Computed effects of amino acid swaps in a nanobody against an HD domain-containing protein

The target is an HD domain-containing protein from Desulfotruncus, and the binder is a nanobody (VHH) of 121 residues, numbered sequentially along the chain shown.

Target sequence: MICTLLKENYLDKHQNNVAFYAGQMGKIICQGMVDIVIEAALMHDVGKTEIDNKIIFRPGPLDEAEWEVMRLHPLLGASMIMRRVVKISSSKKCKPSTIALAVLHHHERWDGTGYPDGLAGDDIPLIARIIAVADAFDAMTTDRPYRKALSKEDAVKEIISCSGTQFDPNVAEVFTNNKFVLSTV

Starting nanobody, the first parent sequence: EVQLVESGGGLVQPGGSLRLSCAASGRITDFSIMGWFRQAPGKGRELVASIRKGTRTTYYPDSVEGRFTISRDNAKRMVYLQMNSLRAEDTAVYYCAAGDVGDDDGEFPYWGQGTQVTVSS

All structures are computed models, and all effects on binding are predictions scored from those modelled interfaces, not measurements.

1. G54M. G54 sits in CDR2, where its backbone hydrogen-bonded to the target's E158. In our computational screen, G54M was predicted to weaken binding, so the parent sequence was kept. M54 held the backbone hydrogen bond and its side chain lay against K157 and S161 of the target, but V101 in CDR3 lost its contact with E158. The longer side chain may fit poorly here, although the contacts alone do not settle it.

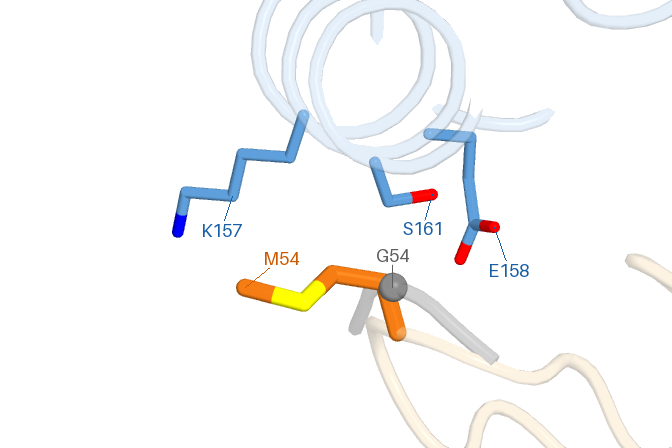
G54M in close-up, with the old side chain in gray, the new one in orange and the target's K157, E158 and S161 in blue. Each close-up shows one of several predicted models, with close polar atoms joined by dashes; the text follows the consensus of the predictions, so the two can differ.

2. I28R/P109R. I28, in CDR1, rested on the target's T113; P109, late in CDR3, rested on its W67. With I28R/P109R, the binder is expected to bind more tightly, and both swaps were carried into the parent sequence. R28 still met T113 and now also lay along the target's R109, despite the like charge. The binder's own R109 covered W67 and Y115. Longer side chains reaching more of the target probably helped, but the two swaps were not separated.

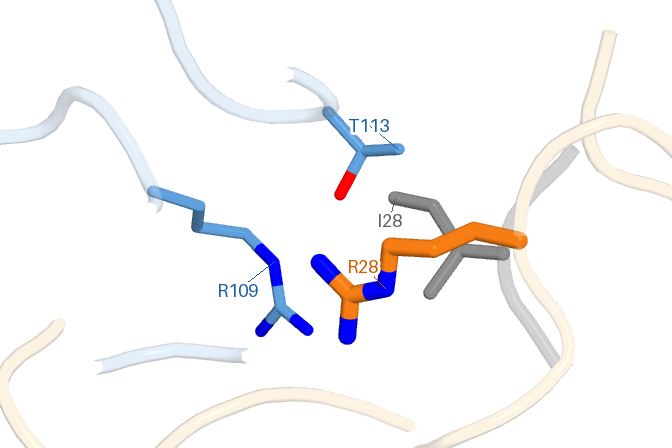
I28R in close-up, with the target's R109 and T113.

3. R56W. R56, in CDR2, only grazed the target's E158. The R56W variant is thought to leave this binder about as able to bind the target, and the parent sequence stayed as it was. W56 made no lasting contact, while V101 regained E158 and C162 and D104 gained A139. The side chain at 56 probably matters little because it sits largely clear of the target.

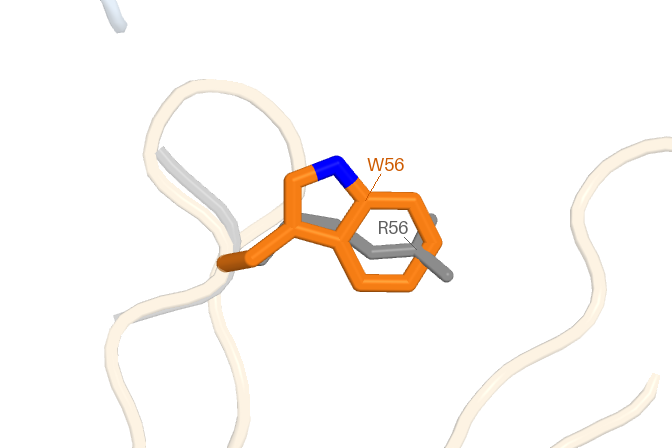
R56W in close-up, with no target residue close enough to be drawn.

4. R28I/E107D. R28 lay against the target's R109 and T113, and E107, in CDR3, formed a salt bridge with its R147. In our computational screen, R28I/E107D was predicted to weaken binding, and neither swap was kept. I28 touched only T113, whereas D107 preserved the salt bridge. The shorter isoleucine's loss of R109 is a plausible cause, but the pair leaves the share of each swap open.

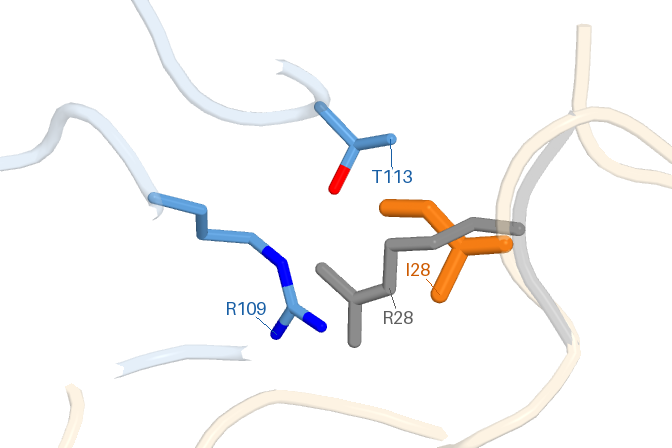
R28I in close-up, with the target's R109 and T113.

5. Y59V/D104I. Y59, in CDR2, had no steady target contact in this parent sequence. D104, in CDR3, formed a salt bridge with the target's K48 but also lay near two acids, D45 and D135. With Y59V/D104I, the binder is expected to bind about as tightly; the parent sequence was unchanged. V59 remained without contact, and I104 settled against A139 and R144. Losing the salt bridge may have been offset by losing the repulsion.

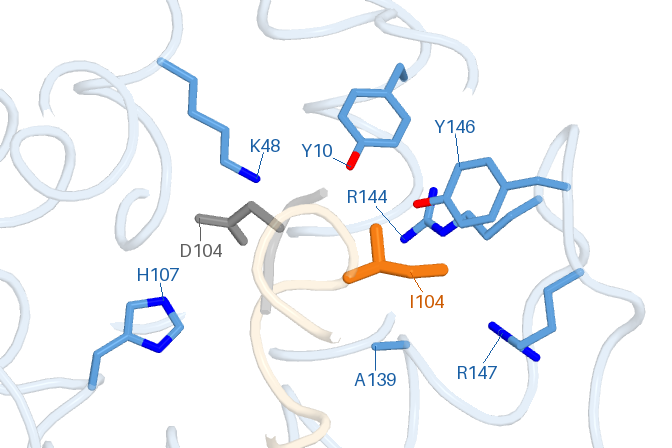
D104I in close-up, with surrounding target residues including K48, A139 and R144.

6. D30Y. D30, in CDR1, hydrogen-bonded to the target's T165. The D30Y variant is thought to leave this binder less able to bind the target, and the swap was dropped. Y30 lay against T165 without the hydrogen bond, and R28 lost its contact with T113. A small, charged side chain may suit this polar spot better than a bulky aromatic one.

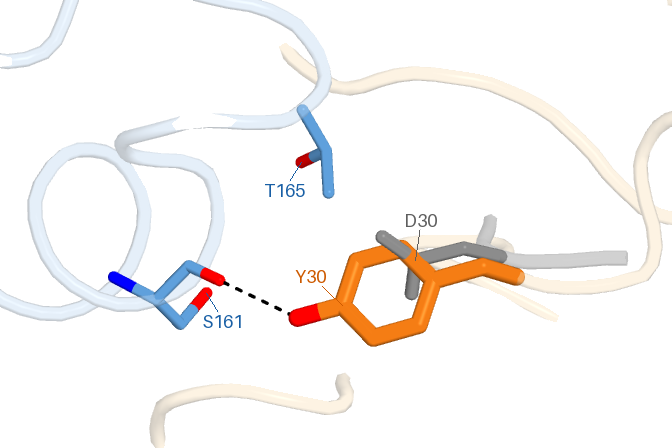
D30Y in close-up, with the target's S161 and T165.

7. R28T/G102P. R28 again lay against the target's R109 and T113; G102, in CDR3, brushed D135, A136 and A139. In our computational screen, R28T/G102P was predicted to weaken binding severely, and the parent sequence was retained. T28 lost steady contact altogether, as might be expected of a shorter side chain. P102 met M140, and the neighboring D103 moved onto H107, with a hydrogen bond, while coming close to D135. How much each swap cost is unknown.

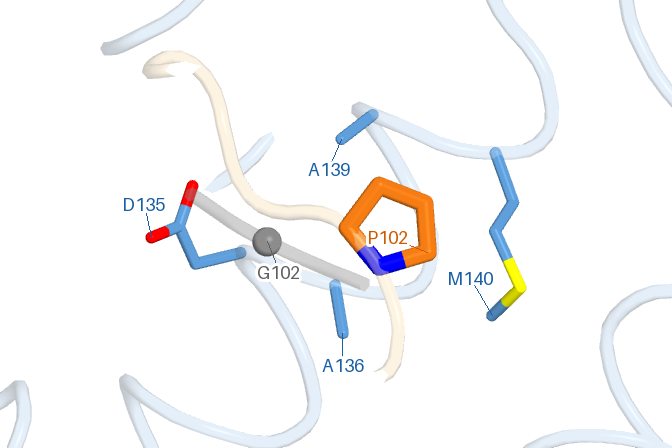
G102P in close-up, with the target's D135, A136, A139 and M140.

8. R28P. This variant changed only position 28, where the arginine lay against the target's R109 and T113. With R28P, the binder is expected to bind about as tightly, so the parent sequence kept its arginine. P28 touched the same two residues without placing a like charge beside R109. The arginine's charge therefore seems unnecessary here, provided those contacts survive.

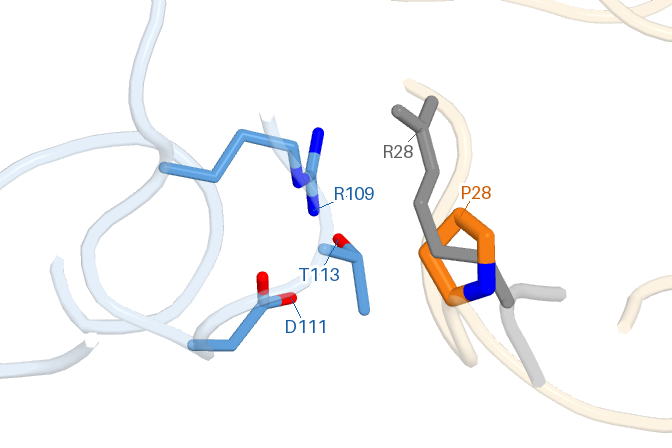
R28P in close-up, with the target's R109, D111 and T113.

9. G54R/D100S. G54 supplied its backbone hydrogen bond to the target's E158, and D100, in CDR3, formed a salt bridge with R109 and rested on Q166. The G54R/D100S variant is thought to leave this binder far less able to bind the target; neither swap was adopted. R54 lay against K157 and S161 but lost the backbone hydrogen bond, and T55 lost its packing against E158. S100 kept only a hydrogen bond to R109. An uncharged serine cannot replace the salt bridge, though R54 may share the blame.

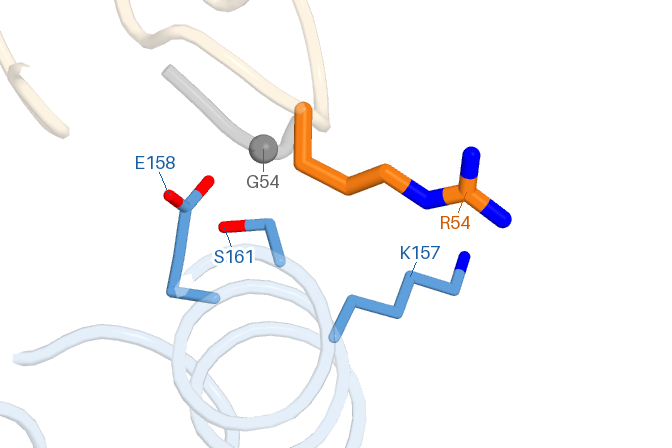
G54R in close-up, with the target's K157, E158 and S161.

10. D100Y/D103E. D100 held its salt bridge with the target's R109 and its contact with Q166, while D103, also in CDR3, grazed W67 and H107. In our computational screen, D100Y/D103E was predicted to weaken binding, and the parent sequence stood. Y100 stacked against R109 but left Q166, and E103 only grazed W67. R28 gained hydrogen bonds to T113, to both its side chain and its backbone. Loss of the charge pairing at 100 is the likeliest reason, though the swaps were not tested apart.

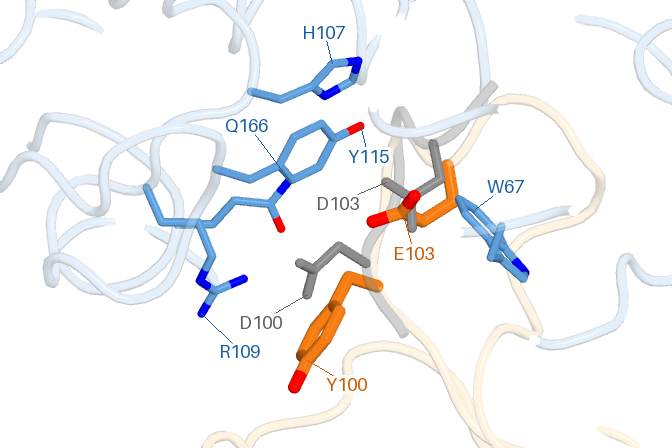
D100Y and D103E in close-up, with the target's W67, H107, R109, Y115 and Q166.

11. D104G. D104 paired with the target's K48 while lying near the acids D45 and D135. With D104G, the binder is expected to bind about as tightly, and the parent sequence was left alone. G104 did no more than graze R144. Removing the side chain took away an attraction and a repulsion together, which may have cancelled out.

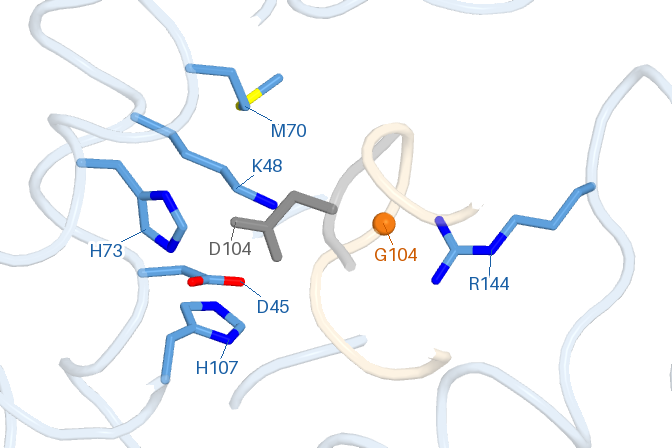
D104G in close-up, with target residues including D45, K48 and R144.

12. D104S. The same aspartate, with the same mixed surroundings, was replaced by a small, neutral serine. The D104S variant is thought to leave this binder about as able to bind the target, and the swap was not carried forward. S104 made only light contact with several residues, among them K48, D45 and A139. The balance of lost attraction and lost repulsion inferred for glycine would fit here too.

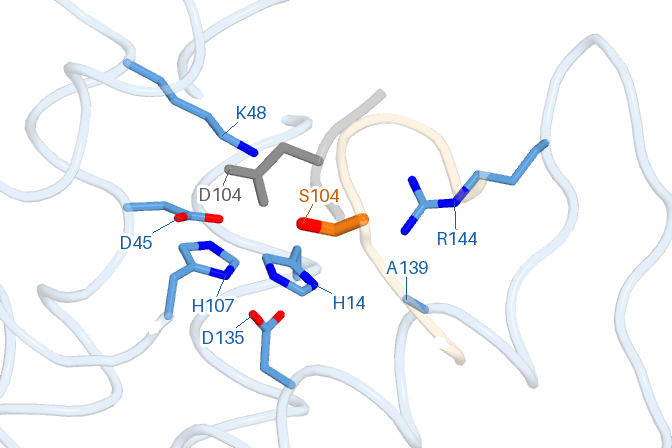
D104S in close-up, with target residues including D45, K48, D135 and A139.

13. R28T/D105Y. R28 lay against the target's R109 and T113, and D105, in CDR3, grazed L62 and W67. In our computational screen, R28T/D105Y was predicted to weaken binding, so neither swap was kept. T28 held T113 but lost R109. Y105 gained much: hydrogen bonds to Y10 and to the backbone of I56, and contact with Y10, K48, I56, L62 and M70. These contacts do not explain the poorer prediction.

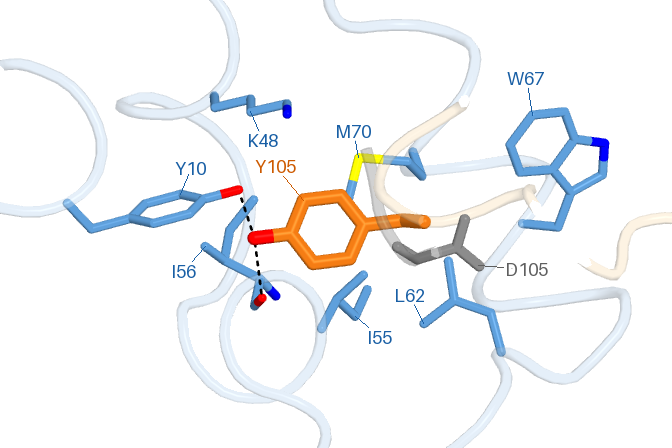
D105Y in close-up, with target residues including Y10, K48, I56, L62 and M70.

14. G54T/D100I. G54 offered its backbone hydrogen bond to the target's E158; D100 offered its salt bridge to R109 and its contact with Q166. With G54T/D100I, the binder is expected to bind far less tightly, and the parent sequence was kept. T54 hydrogen-bonded to S161 and lay against it and K157, but its backbone bond to E158 was gone. K53 and T55 also lost hydrogen bonds, to the backbone of S161 and to E158. I100 merely grazed R109 and Q166, as expected of a nonpolar side chain that cannot pair with arginine. Neither swap can be blamed alone.

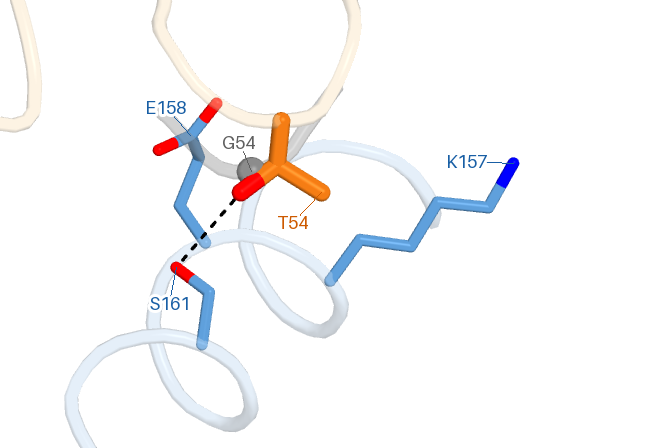
G54T in close-up, with the target's K157, E158 and S161.

15. R52Y. R52, in CDR2, lay against the target's L150 and E158 but close to R147, a like charge. The R52Y variant is thought to leave this binder better able to bind the target, and Y52 entered the parent sequence. Y52 kept L150 and E158, added M140, and hydrogen-bonded to R147. Nearby, T57 reached L150, and Y59 reached Y146 and R147. Exchanging a repulsive charge for a polar aromatic ring probably accounts for the gain.

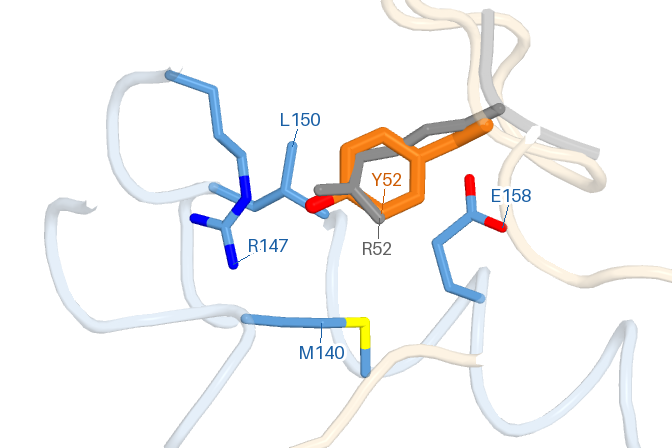
R52Y in close-up, with the target's M140, R147, L150 and E158.

16. D105G/R109A. In the updated parent sequence, D105 formed a salt bridge with the target's K48, hydrogen-bonded to H73, H107 and Y115, and lay against W67 and M70. The binder's R109 covered W67 and Y115 but sat near R71, a like charge. In our computational screen, D105G/R109A was predicted to strengthen binding, and both swaps were carried forward. G105 only grazed L62 and W67, and A109 kept W67. Relief from the charge clash with R71 may have helped, but the many lost contacts leave the gain largely unexplained, and the swaps were not separated.

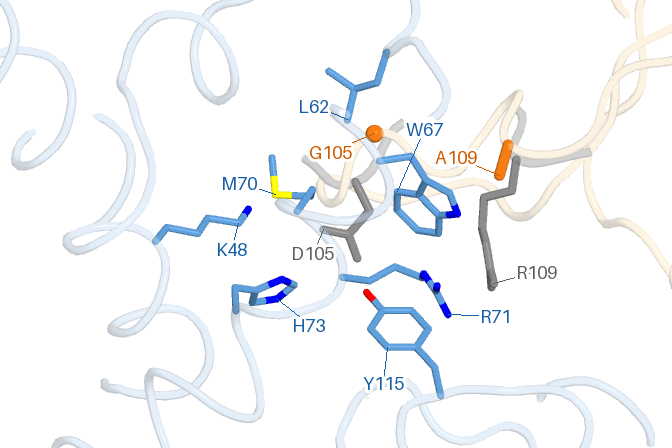
D105G and R109A in close-up, with target residues including K48, W67, M70, R71 and Y115.

17. D100N/D103L. D100 held its salt bridge with the target's R109 and its contact with Q166. D103 now hydrogen-bonded to Y10 and H14 through its side chain and to K48 through its backbone. With D100N/D103L, the binder is expected to bind far less tightly, and the parent sequence was retained. N100 kept Q166 and a hydrogen bond to R109 but not the charge pairing; L103 turned to W67 and lost all of D103's hydrogen bonds. Loss of polar and charged contacts fits the result, without showing which swap cost more.

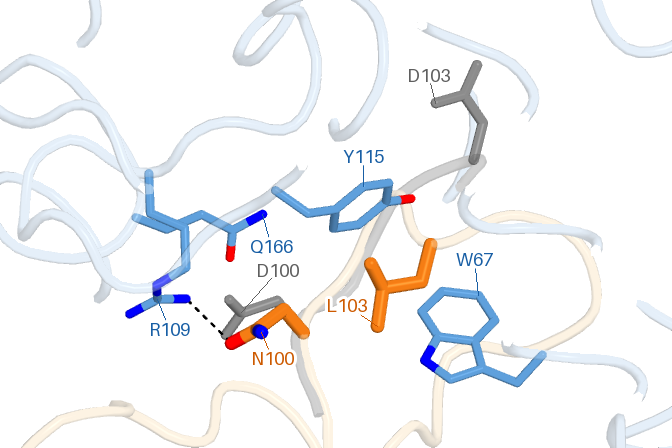
D100N and D103L in close-up, with the old binder laid onto the new pose and the target's W67, R109, Y115 and Q166.

18. D30F/Y52R. D30 now formed a salt bridge with the target's R109 as well as its hydrogen bond to T165. Y52 hydrogen-bonded to R147 and to the backbone of K148, and lay against R147, L150 and E158. The D30F/Y52R variant is thought to leave this binder far less able to bind the target, and neither swap was accepted. F30 met only C162 and T165. R52 kept L150 and E158 but was again beside the like-charged R147, while T57 and Y59 lost contacts with L150 and R147. Lost charge pairing at 30 and restored repulsion at 52 are both plausible causes.

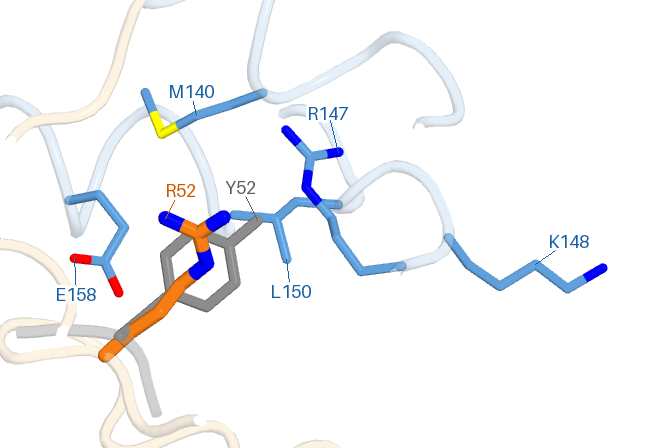
Y52R in close-up, with the target's M140, R147, K148, L150 and E158.

The overall best was the parent sequence reached with D105G/R109A. It differs from the starting nanobody by I28R, R52Y, D105G and P109A, and is predicted to bind far better.

Final nanobody: EVQLVESGGGLVQPGGSLRLSCAASGRRTDFSIMGWFRQAPGKGRELVASIYKGTRTTYYPDSVEGRFTISRDNAKRMVYLQMNSLRAEDTAVYYCAAGDVGDDGGEFAYWGQGTQVTVSS

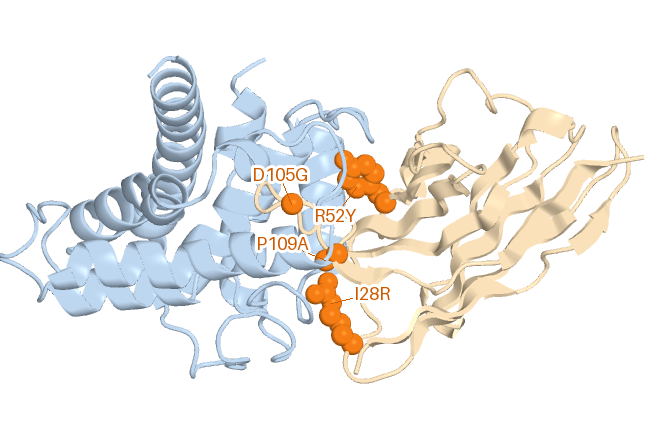
The whole final complex, with the target in pale blue, the binder in pale orange and the side chains that differ from the start as orange spheres.

For this target, the predictions favor acids facing the target's R109. Aspartate at 100 outranked serine, tyrosine, isoleucine and asparagine, though each came with a second swap. Aspartate at 30 outranked tyrosine tested alone and phenylalanine tested in a pair. Position 52 favors a tyrosine that can hydrogen-bond to R147; an arginine there meets a like charge. Position 54 favors glycine: methionine alone was worse, and arginine and threonine appeared in pairs that fared far worse. Position 28 favors a side chain that reaches R109 and T113, with arginine and proline about equal. Aspartate at 103 and glutamate at 107 look worth keeping, but their replacements were tested only in pairs. Glycine at 105 and alanine at 109 were favored together, so their separate worth is unknown. Positions 56 and 104 appeared tolerant, though they were tested before the later changes. What to avoid, on these predictions, is arginine beside R147, loss of the acids at 30 and 100, and any side chain at 54.